Shaping a minibinder against a Flectobacillus LytTR domain

The target was an HTH LytTR-type domain-containing protein from Flectobacillus, possibly just one domain of it: MVYLKKSDNYSISPTLEPSENNGCEYVFVKQNNLYVKMPYKNLVFAKSSGNYVELMTSGQKRYMLKTSIQHIANSLNDDRIIRIHRSYLINIEHLIEFSTQEVTLSNGCILPIGKHYQENFISLVLKCPVLI

The starting design was a helical minibinder of 94 residues: HYRFSPEQLALVRQAAEEHYYAQMGPQFLEEEGLESVPEEEVVERFMDRFAEFAERKIDAGEVTYEDIIGDEADESFYDEIEARFARDVRAAYQ

Predicted structure:
Amino acid sequence: MVYLKKSDNYSISPTLEPSENNGCEYVFVKQNNLYVKMPYKNLVFAKSSGNYVELMTSGQKRYMLKTSIQHIANSLNDDRIIRIHRSYLINIEHLIEFSTQEVTLSNGCILPIGKHYQENFISLVLKCPVLI
Amino acid sequence: HYRFSPEQLALVRQAAEEHYYAQMGPQFLEEEGLESVPEEEVVERFMDRFAEFAERKIDAGEVTYEDIIGDEADESFYDEIEARFARDVRAAYQ
């Protein structure tokens, strides 16, 4: 993960360039005074919860970051990470099924697609082949 | 002139708070140089300004109460209040 440049925990993050976002296999997640390596494949979704974002992973571990969902989306800058709602980002690699109004993820969670996010979500998902 | 009832105002302020944290959050404080200001103070101010802005937009027929509490107002509504609020805090905290 790209660090939060002006947070209280500024600059302990690795010096890795965000240039690996499109093919990055891992991010570093700040937890207190530690940076935890998290493989991208483990991220299932992110949820805005007050002034924190919760990162939900396939391994039952949750991470809390003092940031906005918008900043997380910008920092990751990765086509696999899709904003589907004011309060949710998902990892498309964990998408099991969807409709125009909701998604089901590999951890069993069902999340709504916000009205203003529907067109973008559908356009990104349909870059993949659809078998009728 | 449209005015929220006390019950409506509470729900509109809740919607404003949720929007602030999802879209603006700590990054907004950083961008505006407000890290030394208690975040709760800035959020409370945003909730006030959002509610005032919403009343004016409803009065003008540009948005409905239901759209606001359902987070379904047009993107331009949110863009405008965010821009107005940035100007407000720059004037207030200079």

The site on the target took in strand residues S48, K66, R83 and H85, loop residues G50, N51, T67, S68 and R86, and helical residues I69, Q70, H71, K115, H116 and Y117. Every complex here was modeled, and every binding outcome was a prediction rather than a measurement. Each candidate was made from the best design so far, the template, and all mutations were in the binder.

We start with P26Q, Q27N and E72Y. In the binder's second helix, P26 lay against target K66 and T67, and Q27 against H71; loop residue E72 touched target K115 and H116. Judged against the template, this candidate's predicted hold was looser. The model could not place it reliably, leaving no contacts to explain why.

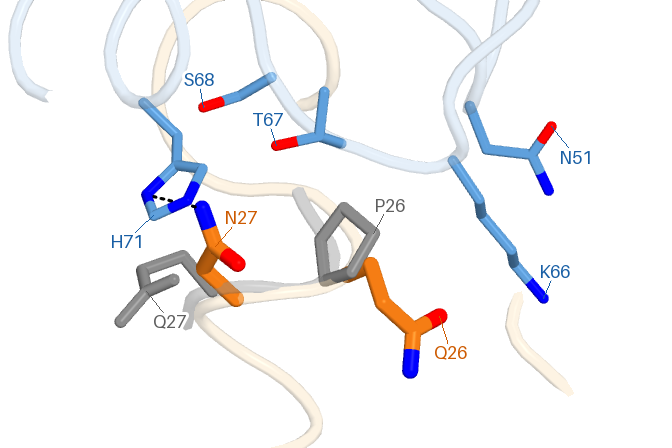
Q27N and P26Q near target K66, T67 and H71, with old side chains gray, new ones orange and target residues blue. Here and below, any dashes link polar atoms that lie close in one sampled model; some don't hold up in repeat predictions, and the text doesn't count them.

Next came P26V, Q27H and A73V, the last at a loop residue that made a backbone hydrogen bond to target H116. With these, the binder was predicted to grip about as tightly as the template. H27 hydrogen-bonded to target T67, while V26 and V73 only grazed the target. Gains and losses may have canceled.

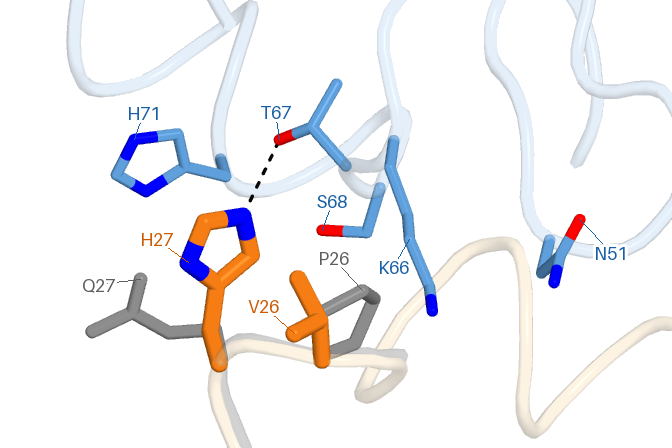
Q27H and P26V beside target K66, T67 and H71.

Another candidate combined Y21W, Q23E and E72D. In the first helix, Y21 rested on target G50 and N51, and Q23 hydrogen-bonded to target Q70 and R83. Computed against the template, the outcome was negative for binding. No dependable pose emerged, and the mutations could not be separated.

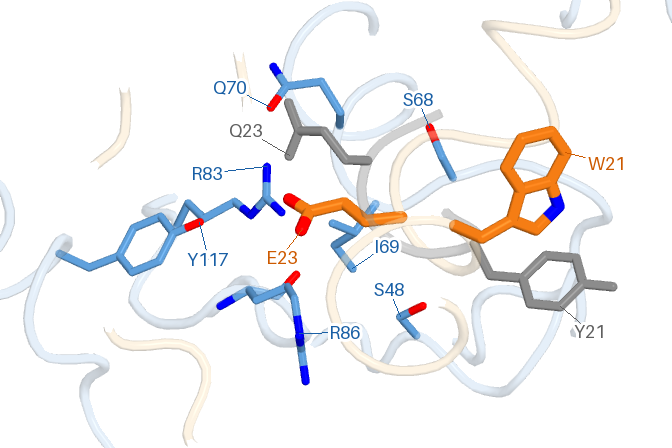
Q23E and Y21W, laid onto the earlier design's pose, with target S48, Q70 and R83.

Then came Q23T, M24Q and D71E. Besides Q23, this changed M24, which brushed target S68, and loop residue D71, which formed a salt bridge with target R86. The predicted hold was far looser than the template's. The binding geometry was uncertain, so we cannot say whether glutamate's extra length disturbed that bridge.

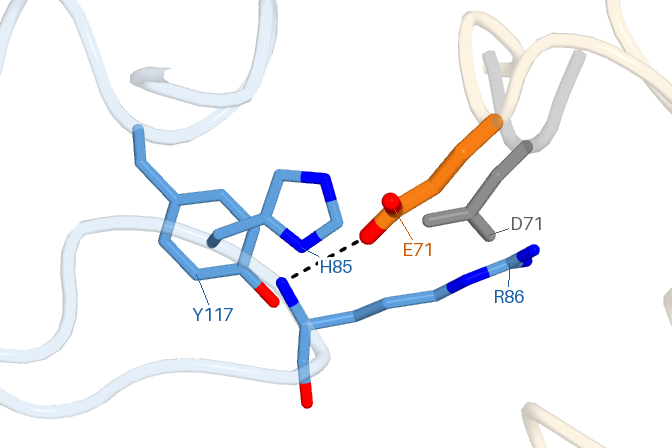
D71E near target H85, R86 and Y117.

P26R, Q27N and A73V returned to the residues facing target K66, T67, H71 and H116. Once they were made, the binder was expected to grip far more loosely. It had no trustworthy pose, although an arginine beside target K66 might plausibly be repelled.

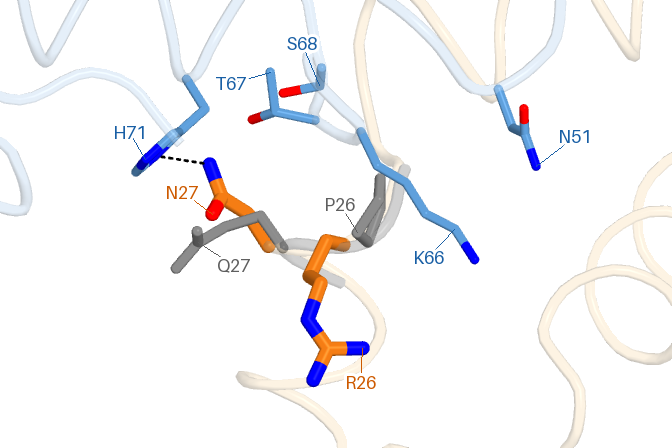
Q27N and P26R beside target K66, T67 and H71.

Now consider Y21W, E72D and V89A. Y21 covered target G50 and N51, E72 met K115 and H116, and V89, in the fifth helix, had no lasting target contact. The computed outcome was positive for binding, and this became the template. W21 covered the same residues, D72 stayed against K115, and binder P26 also reached target N51. A broader ring may suit the surface that glycine leaves open, but no mutation was isolated. Y21W and E72D had also accompanied Q23E, which cast suspicion on that glutamate.

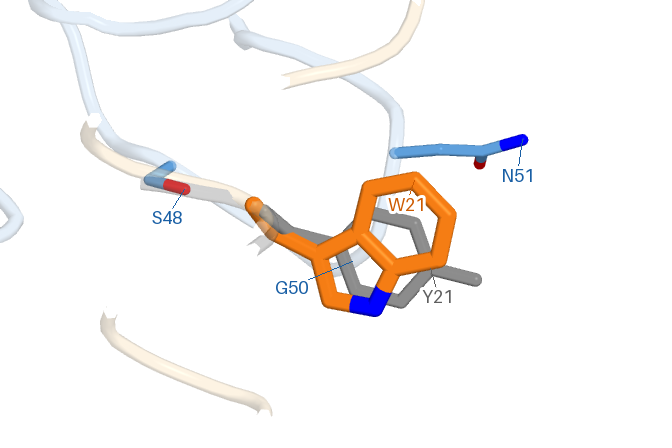
Y21W beside target S48, G50 and N51.

P26E, Q27N and E39S followed. In this template, P26 touched target N51, K66 and T67, Q27 hydrogen-bonded to T67 and lay against H71, and E39, in the third helix, bonded to N51 and K66. Judged against it, the predicted hold was looser. N27 hydrogen-bonded to target T67 and S68, but E26 touched only K66, and S39 fell away from the target. Serine probably lacked the reach and charge to replace E39.

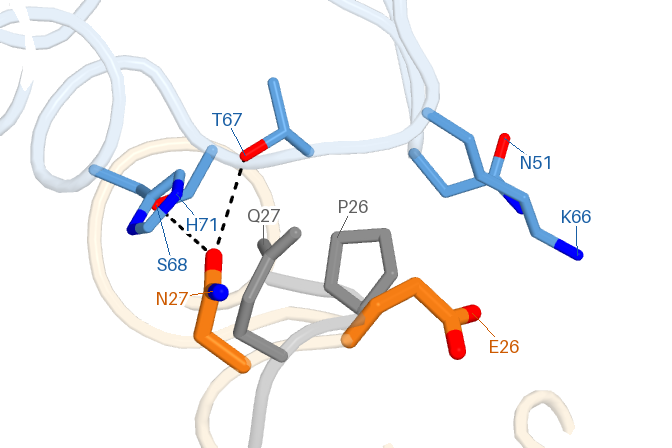
Q27N and P26E among target N51, K66, T67 and S68.

The next candidate carried W21Y, Q23N, Q27E and D72E, restoring the original residues against target G50, N51 and K115, and changing the glutamines that faced Q70, R83 and T67. The binder was predicted to grip more loosely than the template. E27 added hydrogen bonds to target S68, while the shorter N23 kept R83 but lost Q70. That loss or the reversions may have been responsible.

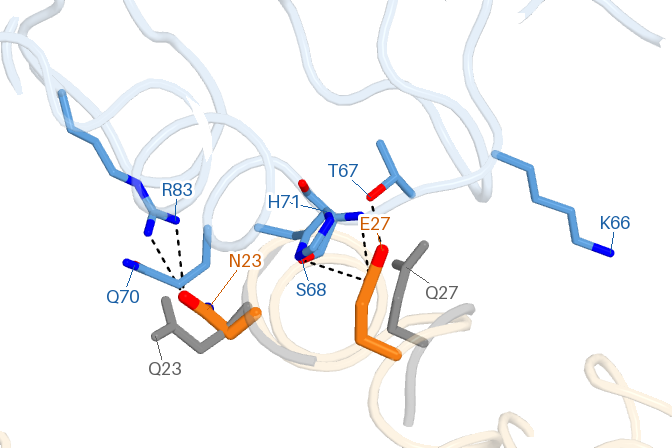
Q27E and Q23N with target T67, S68, Q70 and R83.

E18K, E39I and D71E all changed acidic residues: E18, in the first helix, and D71 both paired with target R86, and E39 with K66. The computed outcome was strongly negative for binding. No reliable pose was found, but removing acids from a basic surface and adding a lysine near R86 would be a reasonable cause.

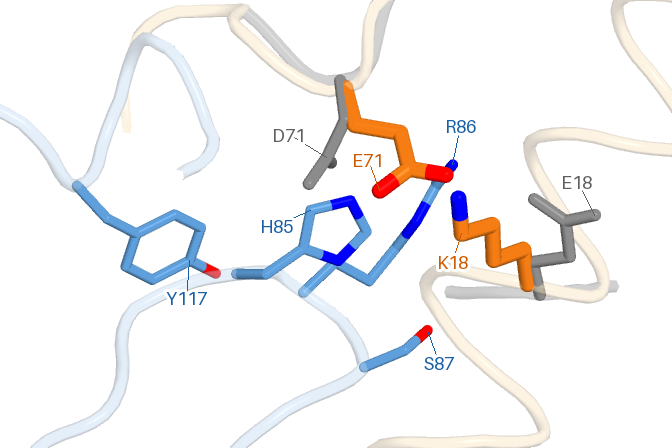
D71E and E18K, laid onto the earlier design's pose, near target H85 and R86.

Then we had A15P, A22S and D72A. A15, in the first helix, skimmed target R86. A22 rested on R86 and made backbone-to-backbone hydrogen bonds with target I69 and Q70, and D72 touched K115. The predicted hold was looser than the template's. S22 kept those bonds, both P15 and S22 gained hydrogen bonds involving R86, and A72 still touched K115. The contacts did not explain the decline; proline may have strained the helix, or the lost charge may have mattered.

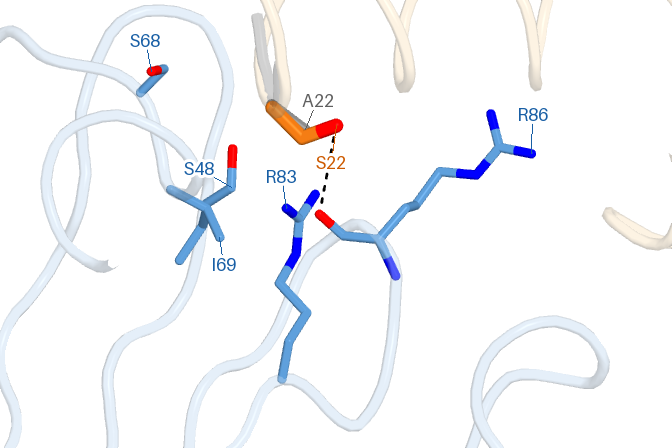
A22S near target I69, R83 and R86.

E18R, Q23M, Q27E and I81M altered the residues facing target R86, Q70, R83 and T67, along with a fifth-helix residue that made no steady contact. With these in place, the binder was expected to grip far more loosely. R18 left the target, M23 kept only Q70, and E27 bonded to T67 and S68. Binder H19 and Y78 moved onto target R86, while D71 stopped packing there and E39 lost its hydrogen bond to N51. Charge reversal beside R86 was a likely culprit, as with E18K.

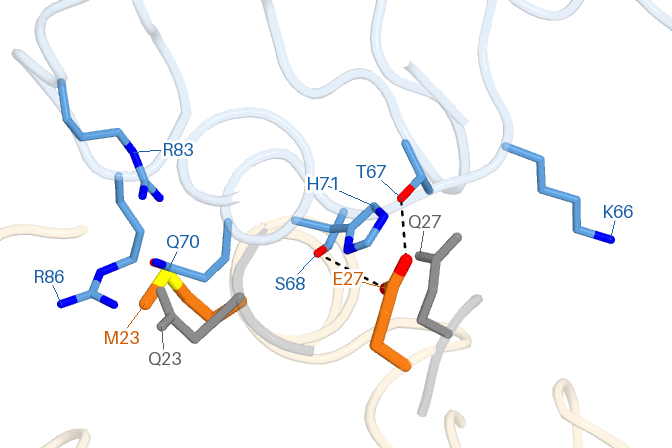
Q27E and Q23M with target T67, S68, Q70 and R83.

Next were W21N, A22E, P26Y and E39W, replacing the ring over target G50, the alanine at target I69 and Q70, and the proline and glutamate beside N51 and K66. The computed outcome was strongly negative for binding. The model settled on no convincing pose. Crowding at binder position 22, where the backbones met, was one possibility among several.

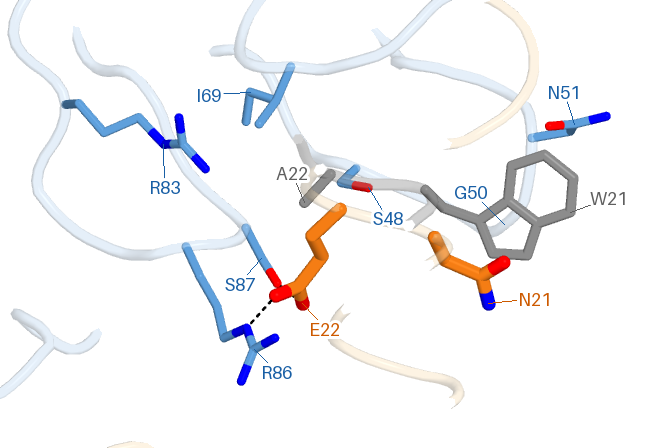
A22E and W21N near target G50, N51, I69 and R86.

Q27E then came alone, at the glutamine that hydrogen-bonded to target T67 and lay against H71. Judged against the template, its predicted hold was firmer, and it became the new template. E27 kept those contacts and added hydrogen bonds to the side chain and backbone of target S68. A carboxylate accepts hydrogen bonds at both oxygens, which probably suited this hydroxyl-rich loop. In the earlier combinations, its companions had apparently outweighed it.

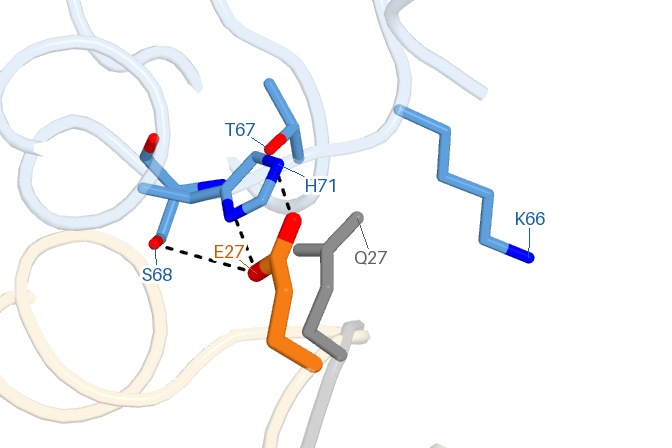
Q27E beside target K66, T67, S68 and H71.

Y20F, L29I, V42I and D74P followed. The first three, one in each of the first three helices, had no persistent target contact, and loop residue D74 just grazed target H116. Once they were made, the binder was predicted to grip more tightly, and all were carried forward. None of the new residues held on to the target, so contacts offered no explanation. Better internal packing or a stiffer loop might have helped.

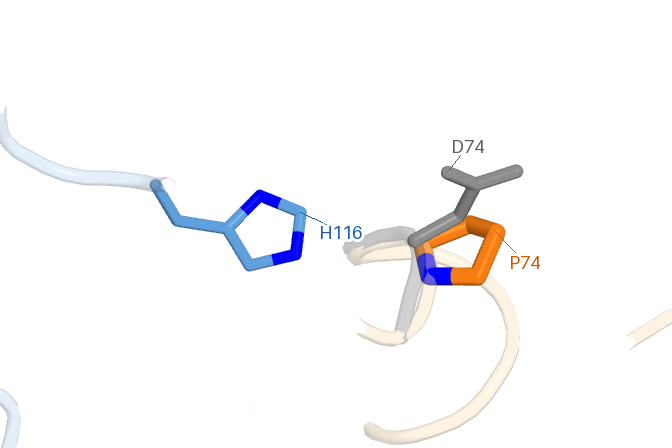
D74P near target H116.

Then came Q23M, F46L and I69V. Q23 still hydrogen-bonded to target Q70 and R83, while binder F46 and I69, in the third and fourth helices, made no regular target contact. The computed outcome was positive for binding, giving a new template. M23 lay against Q70 without the hydrogen bonds, and binder H19 came to rest on target R86. Those bonds were evidently dispensable here, but methionine had also appeared in a much poorer candidate, and the credit could not be assigned.

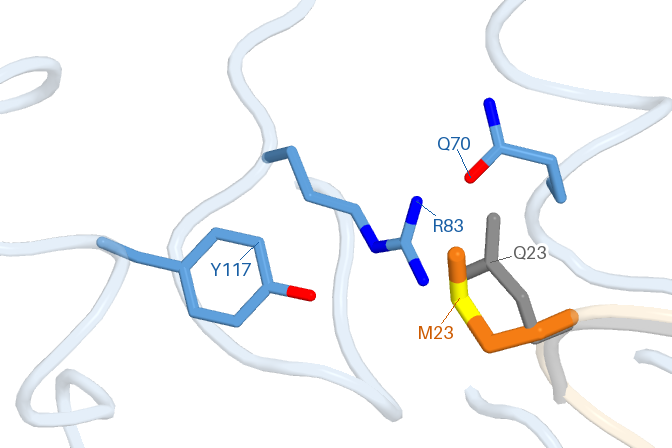
Q23M with target Q70, R83 and Y117.

M23H, P74R and E75G changed the methionine on target Q70 and two residues that brushed H116, at the start of the fifth helix and just before it. The predicted hold was far looser than the template's. H23 traded Q70 for a hydrogen bond to target R83, and R74 and G75 remained marginal contacts. Losing Q70 again, adding positive charge or loosening the helix with glycine could each have contributed.

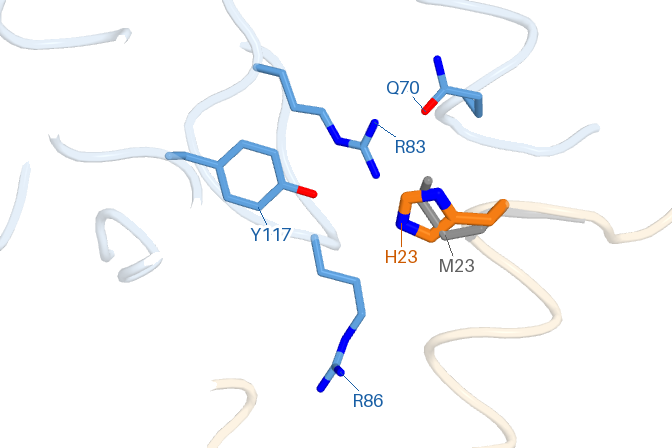
M23H near target Q70, R83 and R86.

E18I, M23L and E75Y replaced the acid paired with target R86, the methionine on Q70 and the glutamate skimming H116. With these, the binder was expected to grip far more loosely. Y75 packed against target H116 and hydrogen-bonded to its backbone, and L23 kept Q70. I18 touched R86 but could form no salt bridge, and binder H19 lost that arginine. The missing bridge was the likeliest cause, since every candidate that replaced E18 fared much worse.

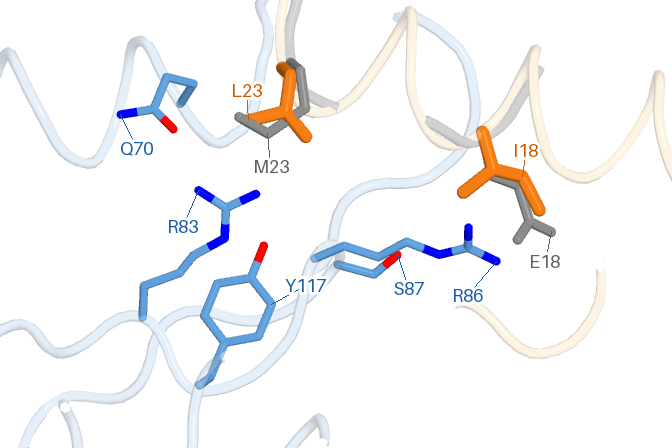
M23L and E18I near target Q70, R83 and R86.

The best design overall was therefore the one completed by Q23M, F46L and I69V, which also carried Y21W, E72D, V89A, Q27E, Y20F, L29I, V42I and D74P. It was predicted to bind far better than the start, with a confidently modeled interface. Its sequence was: HYRFSPEQLALVRQAAEEHFWAMMGPEFIEEEGLESVPEEEIVERLMDRFAEFAERKIDAGEVTYEDIVGDDAPESFYDEIEARFARDARAAYQ

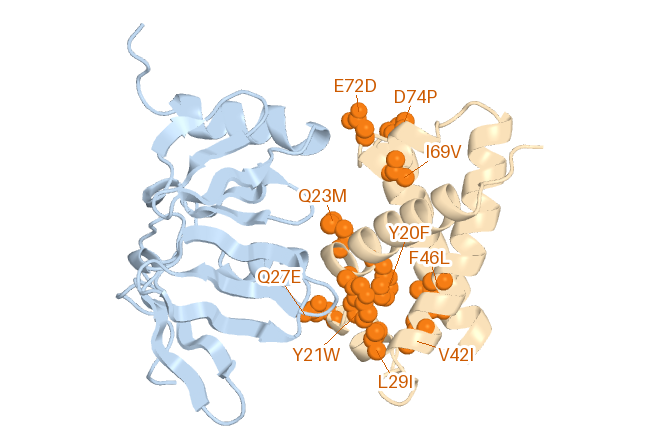
The whole final complex, with the target pale blue, the binder pale orange and side chains that differ from the start as orange spheres.

So what did this target want? The predictions favored acids facing its basic residues: binder E18 and D71 at target R86, E39 at K66 and N51, and D72 at K115. They favored glutamate at binder position 27, bonding to target T67 and S68, the only gain traced to a single mutation. Around these, the preferred design had a broad aromatic ring at 21 over target G50 and N51, a small alanine at 22 where the backbones met, methionine at 23 against Q70, and a compact proline at 26. Binder H19 added packing on target R86, and A73 and Y78 met H116.

The predictions disfavored candidates that removed or reversed the charge at binder 18, replaced E39 or A22, lengthened D71, shortened residue 23, or put large or charged side chains at 26, although all those mutations came with others. Extra hydrogen bonds did not guarantee a better prediction; the favored designs kept their salt bridges to target R86 and K66.